Interviewer: This site on human SPO16 homolog mixes greasy helical surfaces with strands and loops bearing charges and hydroxyl groups. How does a 70-residue minibinder cover the grease while accommodating the polar groups?

The target is: MAESGKEKIKWTTTIIISSSLKSYEVATALENRSHKVRYSDSVENGSIIFSLSGVAFLLMDTKECLLSTEEIFLAKIEKFINIHQNSFLVLSAALHGPEEWKLMFRIQQRFLGCNLRILPVHNTVNAINLMCTIAKTTSKPYIDSICYRMITAKAYIIEQSPVWKTLQKIKLNSDSVNPN

The starting binder is: GFKARTEELKQQFYDIMDQFLQLYEDYQSGKVDKDEAIDKYQDVIDDAYILLGEFPKFLEILFAYLKQHN

The predicted pose of the binder on its target:
């Protein structure tokens, strides 16, 4: 509910959450904050997408990353940033010490020049507050200008996406390599 | 096959592009009011993000195809 010049009502939005996070604390907490949540098997495991804000978050546990091979977690991040033009990596750890710092630095080096922002968080509440703050700040101009968003959505979300551009390159190369 | 999957994926993107344009025209013409337009916009943009998430699966099919034809 809009305020009469004092406090605004609690901000709510719509969120696409990977089915891999269903029943996890982060997903339950977002539902409990009255956000409209849509689960999907199509999005990358660990994804939380604030579609009205145009921002996407990939949740990764640093402990799992440190126990995994570098090639595996870097490839997952690469897939994510190739889909989402405004990407955030949420790195969760109870304490960000030297090993977690090294991991963050390695990821930053690998994706230098890419549109990826890394967000270290300590717990679920910290993660939710940060994601919602970023999403709320980003979404405000879009809601006020629905007509502008309808005109630009085709271009911004789809036509300018790396996904669409890749699909068009396959078509552009069909004379030399097209299987039919 | 690969060509069929590529054309299917492109067609799904074109369908979403058409939905954005149709919604704009419906709102400008008064067929839908602002609240309905926002609700419909949300559905289309969610479908767009979900479709974008299908791309890694498509890449697996593409790479498998390229390996077979080397």
């Amino acid at each position: 509910m809009a305020e009469s010049g004092k406090e605004k009502i609690k901000w709510t939005t719509t969120i696409i959450i990977s089915s891999s996070l269903k029943s996890y604390e982060v997903a339950t907490a977002l539902e409990n904050r009255s956000h409209k949540v849509r689960y999907s098997d199509s999005v990358e495991n660990g994804s939380i997408i604030f579609s009205l804000s145009g921002v996407a978050f990939l949740l990764m546990d640093t402990k799992e990353c440190l126990l995994s091979t570098e090639e595996i977690f870097l490839a997952k991040i690469e897939k994510f940033i190739n889909i989402h033009q405004n990407s955030f990596l949420v790195l969760s750890a109870a304490l960000h010490g030297p090993e977690e710092w090294k991991l963050m630095f390695r990821i930053q080096q690998r994706f230098l020049g890419c549109n990826l922002r890394i967000l270290p968080v300590h717990n679920t509440v910290n993660a939710i507050n940060l994601m919602c703050t970023i999403a709320k700040t980003t979404s405000k101009p879009y809601i006020d200008s629905i007509c502008y968003r309808m005109i630009t959505a085709k271009a911004y979300i789809i036509e300018q996406s790396p996904v669409w551009k890749t699909l068009q390159k396959i078509k552009l190369n069909s004379d030399s390599v097209n299987p039919n | 096959g690969f060509k069929a999957r590529t054309e299917e994926l492109k067609q799904q993107f074109y369908d979403i592009m058409d939905q954005f344009l149709q919604l704009y025209e419906d709102y400008q013409s008064g067929k839908v009011d602002k609240d309905e337009a926002i609700d419909k916009y949300q559905d289309v943009i969610d479908d767009a993000y979900i479709l974008l998430g299908e791309f890694p699966k498509f890449l697996e099919i593409l790479f498998a195809y390229l390996k077979q034809h080397n």

Designer: It uses two helices. The first lies along a helical stretch of the target, and the second also reaches its strands and loops. All structures and binding outcomes here are computed, not measured. Each step is compared with the reference, the best design so far.

Interviewer: Is predicted binding lower or higher after K34->V and Y65->F in the binder's second helix?

Designer: Neither; essentially the same. Position 34 only grazes target I146 with either side chain. Y65 has no steady partner, and F65 just brushes target V177. Both positions look peripheral here, and neither mutation is kept.

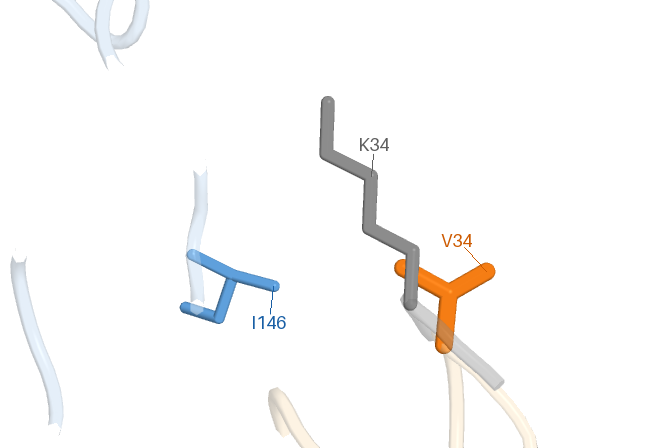
K34->V beside target I146, with the old side chain gray, the new one orange and target residues blue. Only one of the repeated predictions is pictured each time, with dashes for its possible hydrogen bonds; the text counts only contacts that most of the models share.

Interviewer: What's the modelled effect of F20->A in the first helix?

Designer: Neutral. The phenylalanine rests on target A153, while alanine touches target M150. Binder L9 and F13 lose target L167, but the binder's N-terminus gains backbone hydrogen bonds, which may compensate. F20 stays.

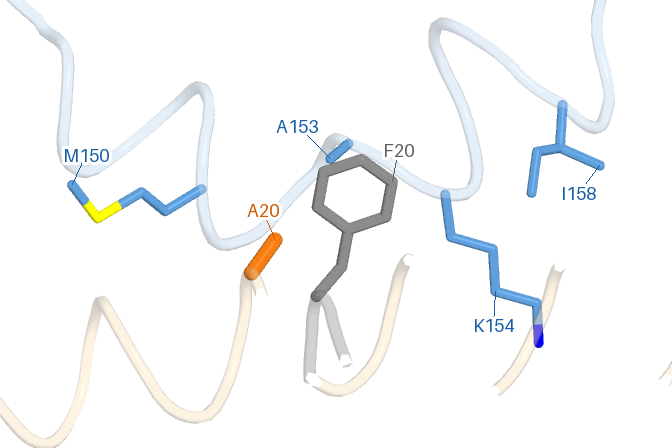
F20->A with target M150, A153, K154 and I158.

Interviewer: Could F55->T in the second helix give a tighter hold?

Designer: Yes, a far tighter hold is predicted. F55 lies against target V163, T166 and L167. Threonine keeps V163 and L167, and the backbone of binder K3 and A4 gains hydrogen bonds to target D175. The ring may be too bulky here, whereas threonine offers a methyl group in less space. This becomes the reference.

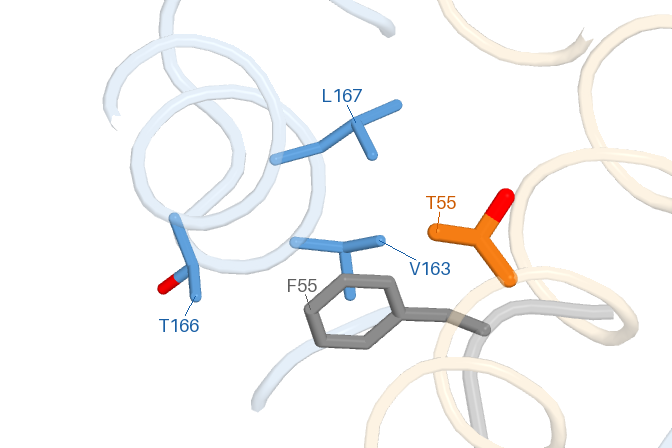
F55->T with target V163, T166 and L167.

Interviewer: Might the D46->S variant be expected to bind more poorly?

Designer: No; it should bind better. Midway along the second helix, both residues touch target I16 and hydrogen-bond to target S51, and serine also contacts target R38. A small neutral hydroxyl plausibly keeps the bond without the cost of stripping water from a carboxylate. S46 joins T55 in the reference.

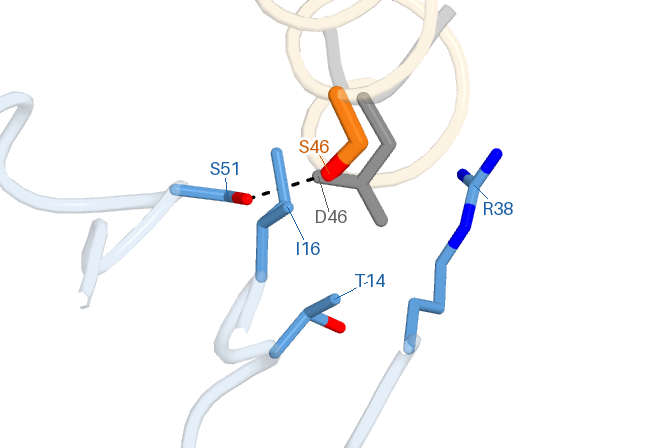
D46->S with target T14, I16, R38 and S51.

Interviewer: With F13->L and L23->Y in the first helix, is computed binding lower or higher?

Designer: Much lower. F13 spans target I158, W164 and L167, whereas leucine reaches only W164. L23 sits against target M150, which tyrosine hardly meets. Both mutations thin the nonpolar packing, so neither can take the blame alone, and both are dropped.

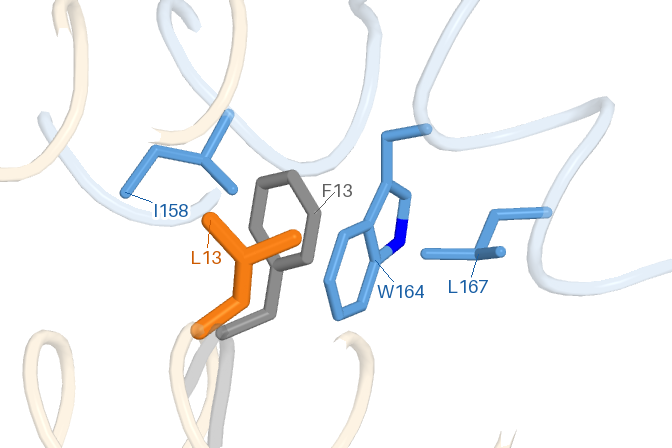
F13->L with target I158, W164 and L167.

Interviewer: What's the predicted effect of K10->M with Y41->E, one in each helix?

Designer: Slightly negative. Methionine adds packing against target W164 and K171 but loses lysine's hydrogen bond to the backbone of target I170. Glutamate forms a salt bridge with target R149, giving up the ring's contacts with target L52, I146, M150 and A153. The charge pair may not repay that lost cover, though the two effects aren't separated. The reference stands.

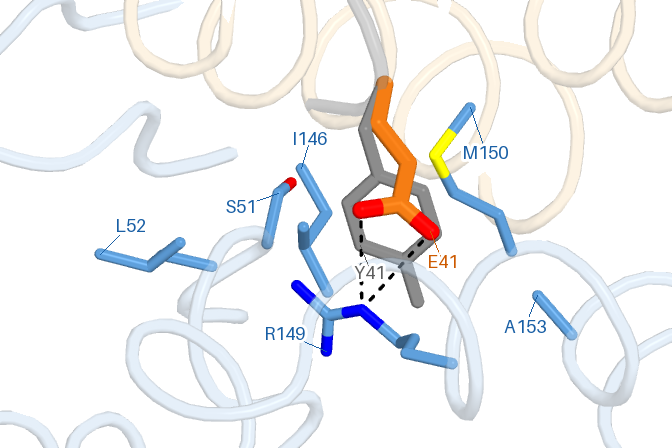
Y41->E with target S51, L52, I146, R149, M150 and A153.

Interviewer: Could S46->N with A48->W strengthen the hold?

Designer: No, the modelled hold is looser. Asparagine keeps the hydrogen bond to target S51 but loses target R38. Tryptophan extends alanine's contact with target I158 to I157 and S161, while binder F13 loses I158. Either larger side chain could be crowding the interface, and neither is kept.

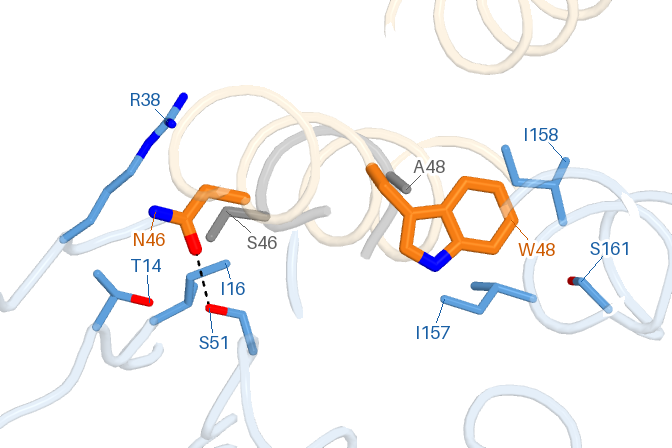
S46->N and A48->W with target T14, I16, R38, S51, I157, I158 and S161.

Interviewer: Might F2->Y with K57->T be expected to weaken binding?

Designer: Yes, slightly poorer binding is expected. At the N-terminus, tyrosine keeps target P179 and adds N178. In the second helix, K57 hydrogen-bonds to the backbone of target D41 and S42, while the shorter threonine merely skims target K79. Losing that reach may be the cost, but it isn't isolated. The reference is unchanged.

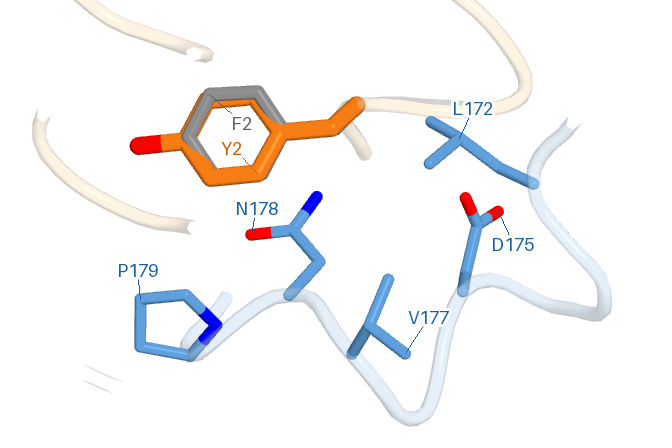
F2->Y with target L172, D175, V177, N178 and P179.

Interviewer: Is predicted binding lower or higher after Q28->V and S46->Y?

Designer: Far lower, and both are discarded. In the reference, Q28 on the first helix scarcely meets target C147, while S46 fits against target I16, R38 and S51. The variant can't be placed reliably, so its contacts explain nothing. A ring overfilling serine's space is only a guess.

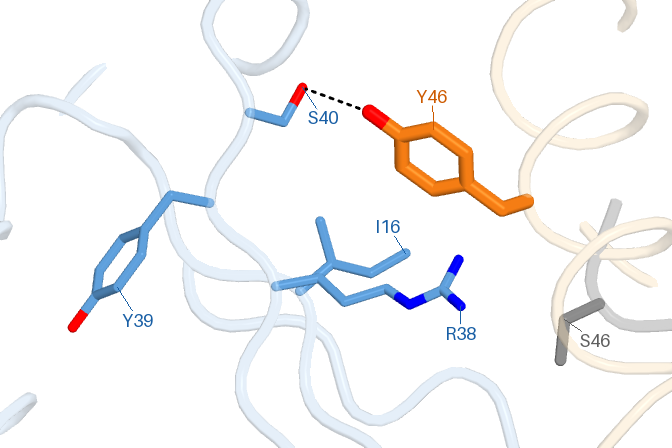
S46->Y with target I16, R38, Y39 and S40, the old binder laid onto the new pose.

Interviewer: What does Y24->V, in the first helix, do to computed binding?

Designer: The effect is strongly negative. Tyrosine lies on target C147 and I151. Valine keeps I151 but trades C147 for target M150 and K154, and the binder shifts. Since this is a lone mutation, I infer that the long aromatic side chain helps seat the helix. Y24 stays.

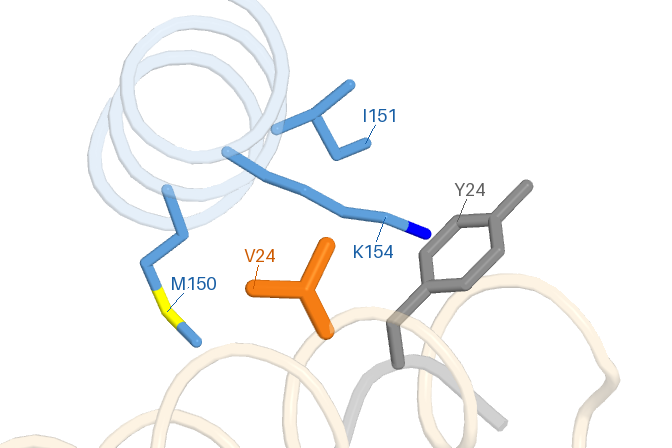
Y24->V with target M150, I151 and K154, the old binder overlaid on the new pose.

Interviewer: Could M17->Q, on the same helix, tighten the hold?

Designer: No, the predicted hold stays similar. Glutamine keeps methionine's contacts with target K154 and I158, loses W164 and hydrogen-bonds to target E159. That looks like an even trade, and M17 remains.

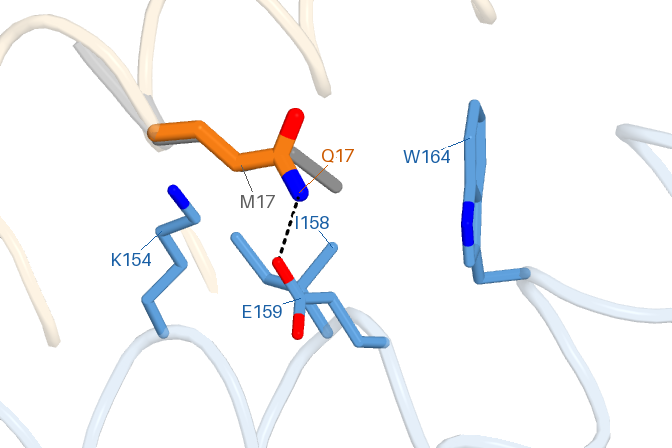
M17->Q with target K154, I158, E159 and W164.

Interviewer: Might the variant with Y41->F and I45->A bind more poorly?

Designer: No; it is expected to bind slightly better. Phenylalanine loses the hydrogen bond to target R149 but keeps all of tyrosine's packing, so the hydroxyl seems dispensable. One turn along, alanine retains target S51 and lets go of I157. The pair enters the reference together.

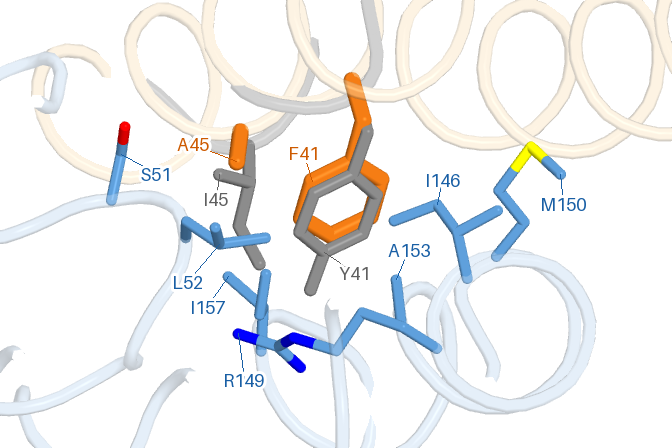
Y41->F and I45->A with target S51, L52, I146, R149, M150, A153 and I157.

Interviewer: Is modelled binding lower or higher when A45->I restores the isoleucine?

Designer: Neither; about the same. Isoleucine regains target I157, while the backbone of binder Q42 loses its hydrogen bond to target S51. This suggests that the previous small gain owes more to position 41. The reference keeps A45.

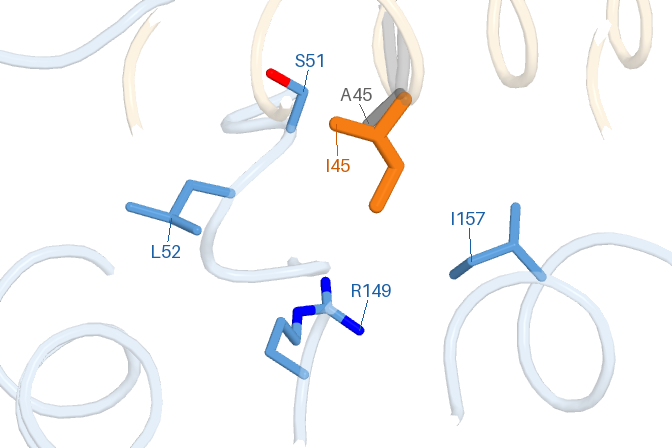
A45->I with target S51, L52, R149 and I157.

Interviewer: What's the predicted effect of M17->Q on this reference?

Designer: Neutral. Glutamine again keeps target K154 and I158 and loses W164, this time without bonding to target E159. Methionine stays, though a side chain of similar length apparently does the job.

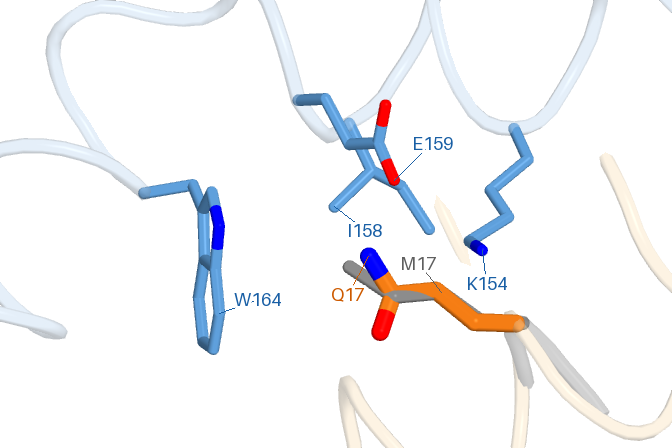
M17->Q beside target K154, I158, E159 and W164.

Interviewer: Could F41->L with L66->F give a firmer grip?

Designer: No, the computed grip is similar. Leucine at 41 keeps target L52, I146, R149 and M150 but loses A153. Near the binder's C-terminus, L66 has no stable partner, whereas phenylalanine reaches target L172 and V177. The effects may cancel or both be small. Neither is carried forward.

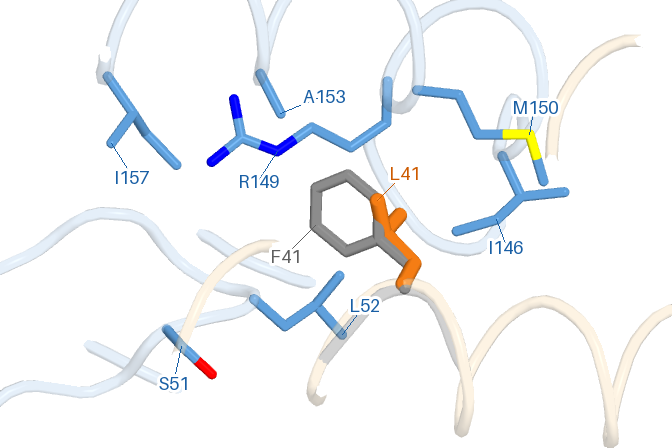
F41->L with target S51, L52, I146, R149, M150, A153 and I157.

Interviewer: Might I38->W with E54->Y, both in the second helix, be expected to bind more poorly?

Designer: Yes, far poorer binding is expected. Position 38 leaves target I143 and I146 for target L52 and D144. Position 54 goes from grazing target S42 to lying on target I83 and H84. The whole binder sits differently, perhaps because one or both rings don't fit the former arrangement. The reference stands.

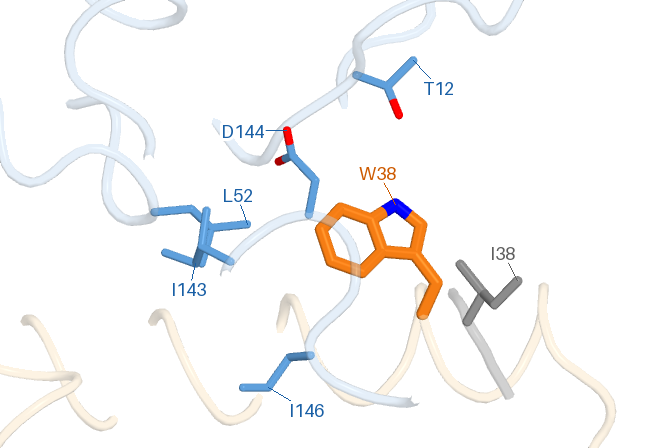
I38->W with target T12, L52, I143, D144 and I146, the old binder laid onto the new pose.

Interviewer: Is predicted binding lower or higher after D47->Y?

Designer: Neither; essentially unchanged. The aspartate forms a salt bridge with target R38, which tyrosine only brushes. That bridge seems to add little, as often happens when water competes for both charges. D47 remains.

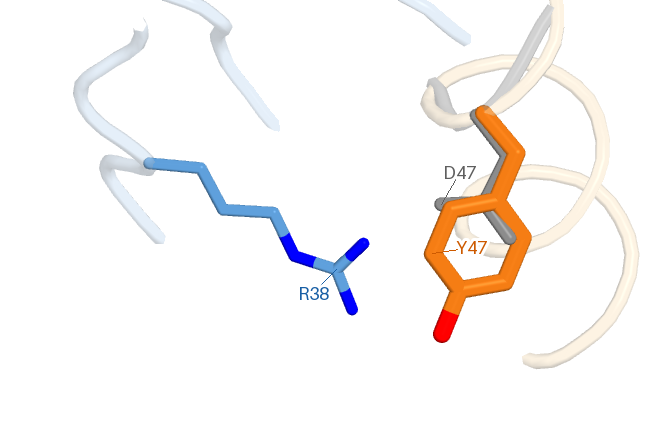
D47->Y with target R38.

Interviewer: What's the modelled effect of F41->L together with A45->I?

Designer: Slightly positive. Leucine holds target I146, R149 and M150 while giving up target L52 and A153. Isoleucine keeps target S51 and picks up A153 and I157. Neither mutation helps in its earlier setting, so these neighbours may be complementary, one growing into room the other leaves. Both are kept.

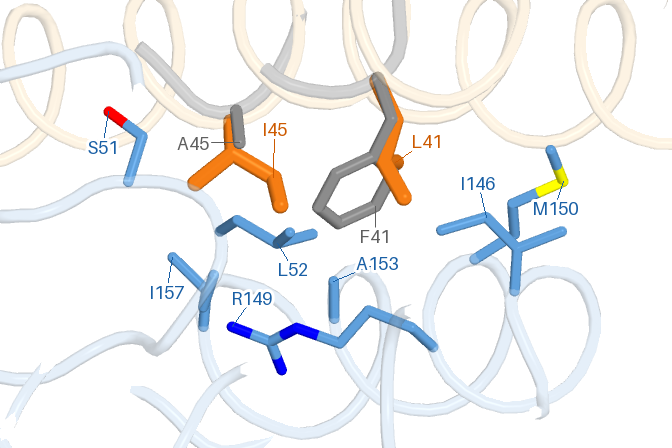
F41->L and A45->I with target S51, L52, I146, R149, M150, A153 and I157.

Interviewer: Which design ranks best overall?

Designer: That one. Relative to the start it carries Y41->L, D46->S and F55->T, with isoleucine back at 45. It is predicted to bind far better, and its interface is modelled with confidence.

Its sequence is: GFKARTEELKQQFYDIMDQFLQLYEDYQSGKVDKDEAIDKLQDVISDAYILLGETPKFLEILFAYLKQHN

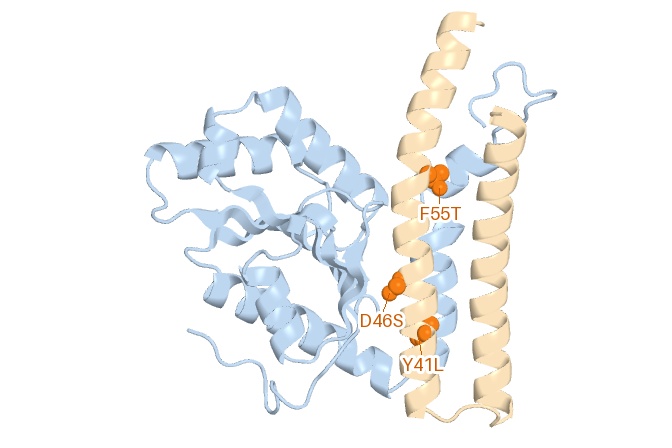
The whole final complex, with the target pale blue, the binder pale orange and side chains that differ from the start as orange spheres.

Interviewer: So what does this target want from a binder?

Designer: The predictions favor nonpolar cover along the target's helices: aromatic Y24 against target C147 and I151 and, judging from paired mutations, F13 across target I158, W164 and L167, L23 on target M150, and I38 on target I143 and I146. Binder positions 41 and 45 do best as leucine and isoleucine, by a small margin. The clearest gains come from small hydroxyl-bearing residues: threonine at 55 against target V163 and L167, and serine at 46 bonding to target S51.

Binder positions 17, 20 and 47 tolerate the replacements tried. The predictions argue against shortening position 24 to valine and, less certainly, against added bulk at 38, 46, 48 or 54, each enlarged only alongside another mutation.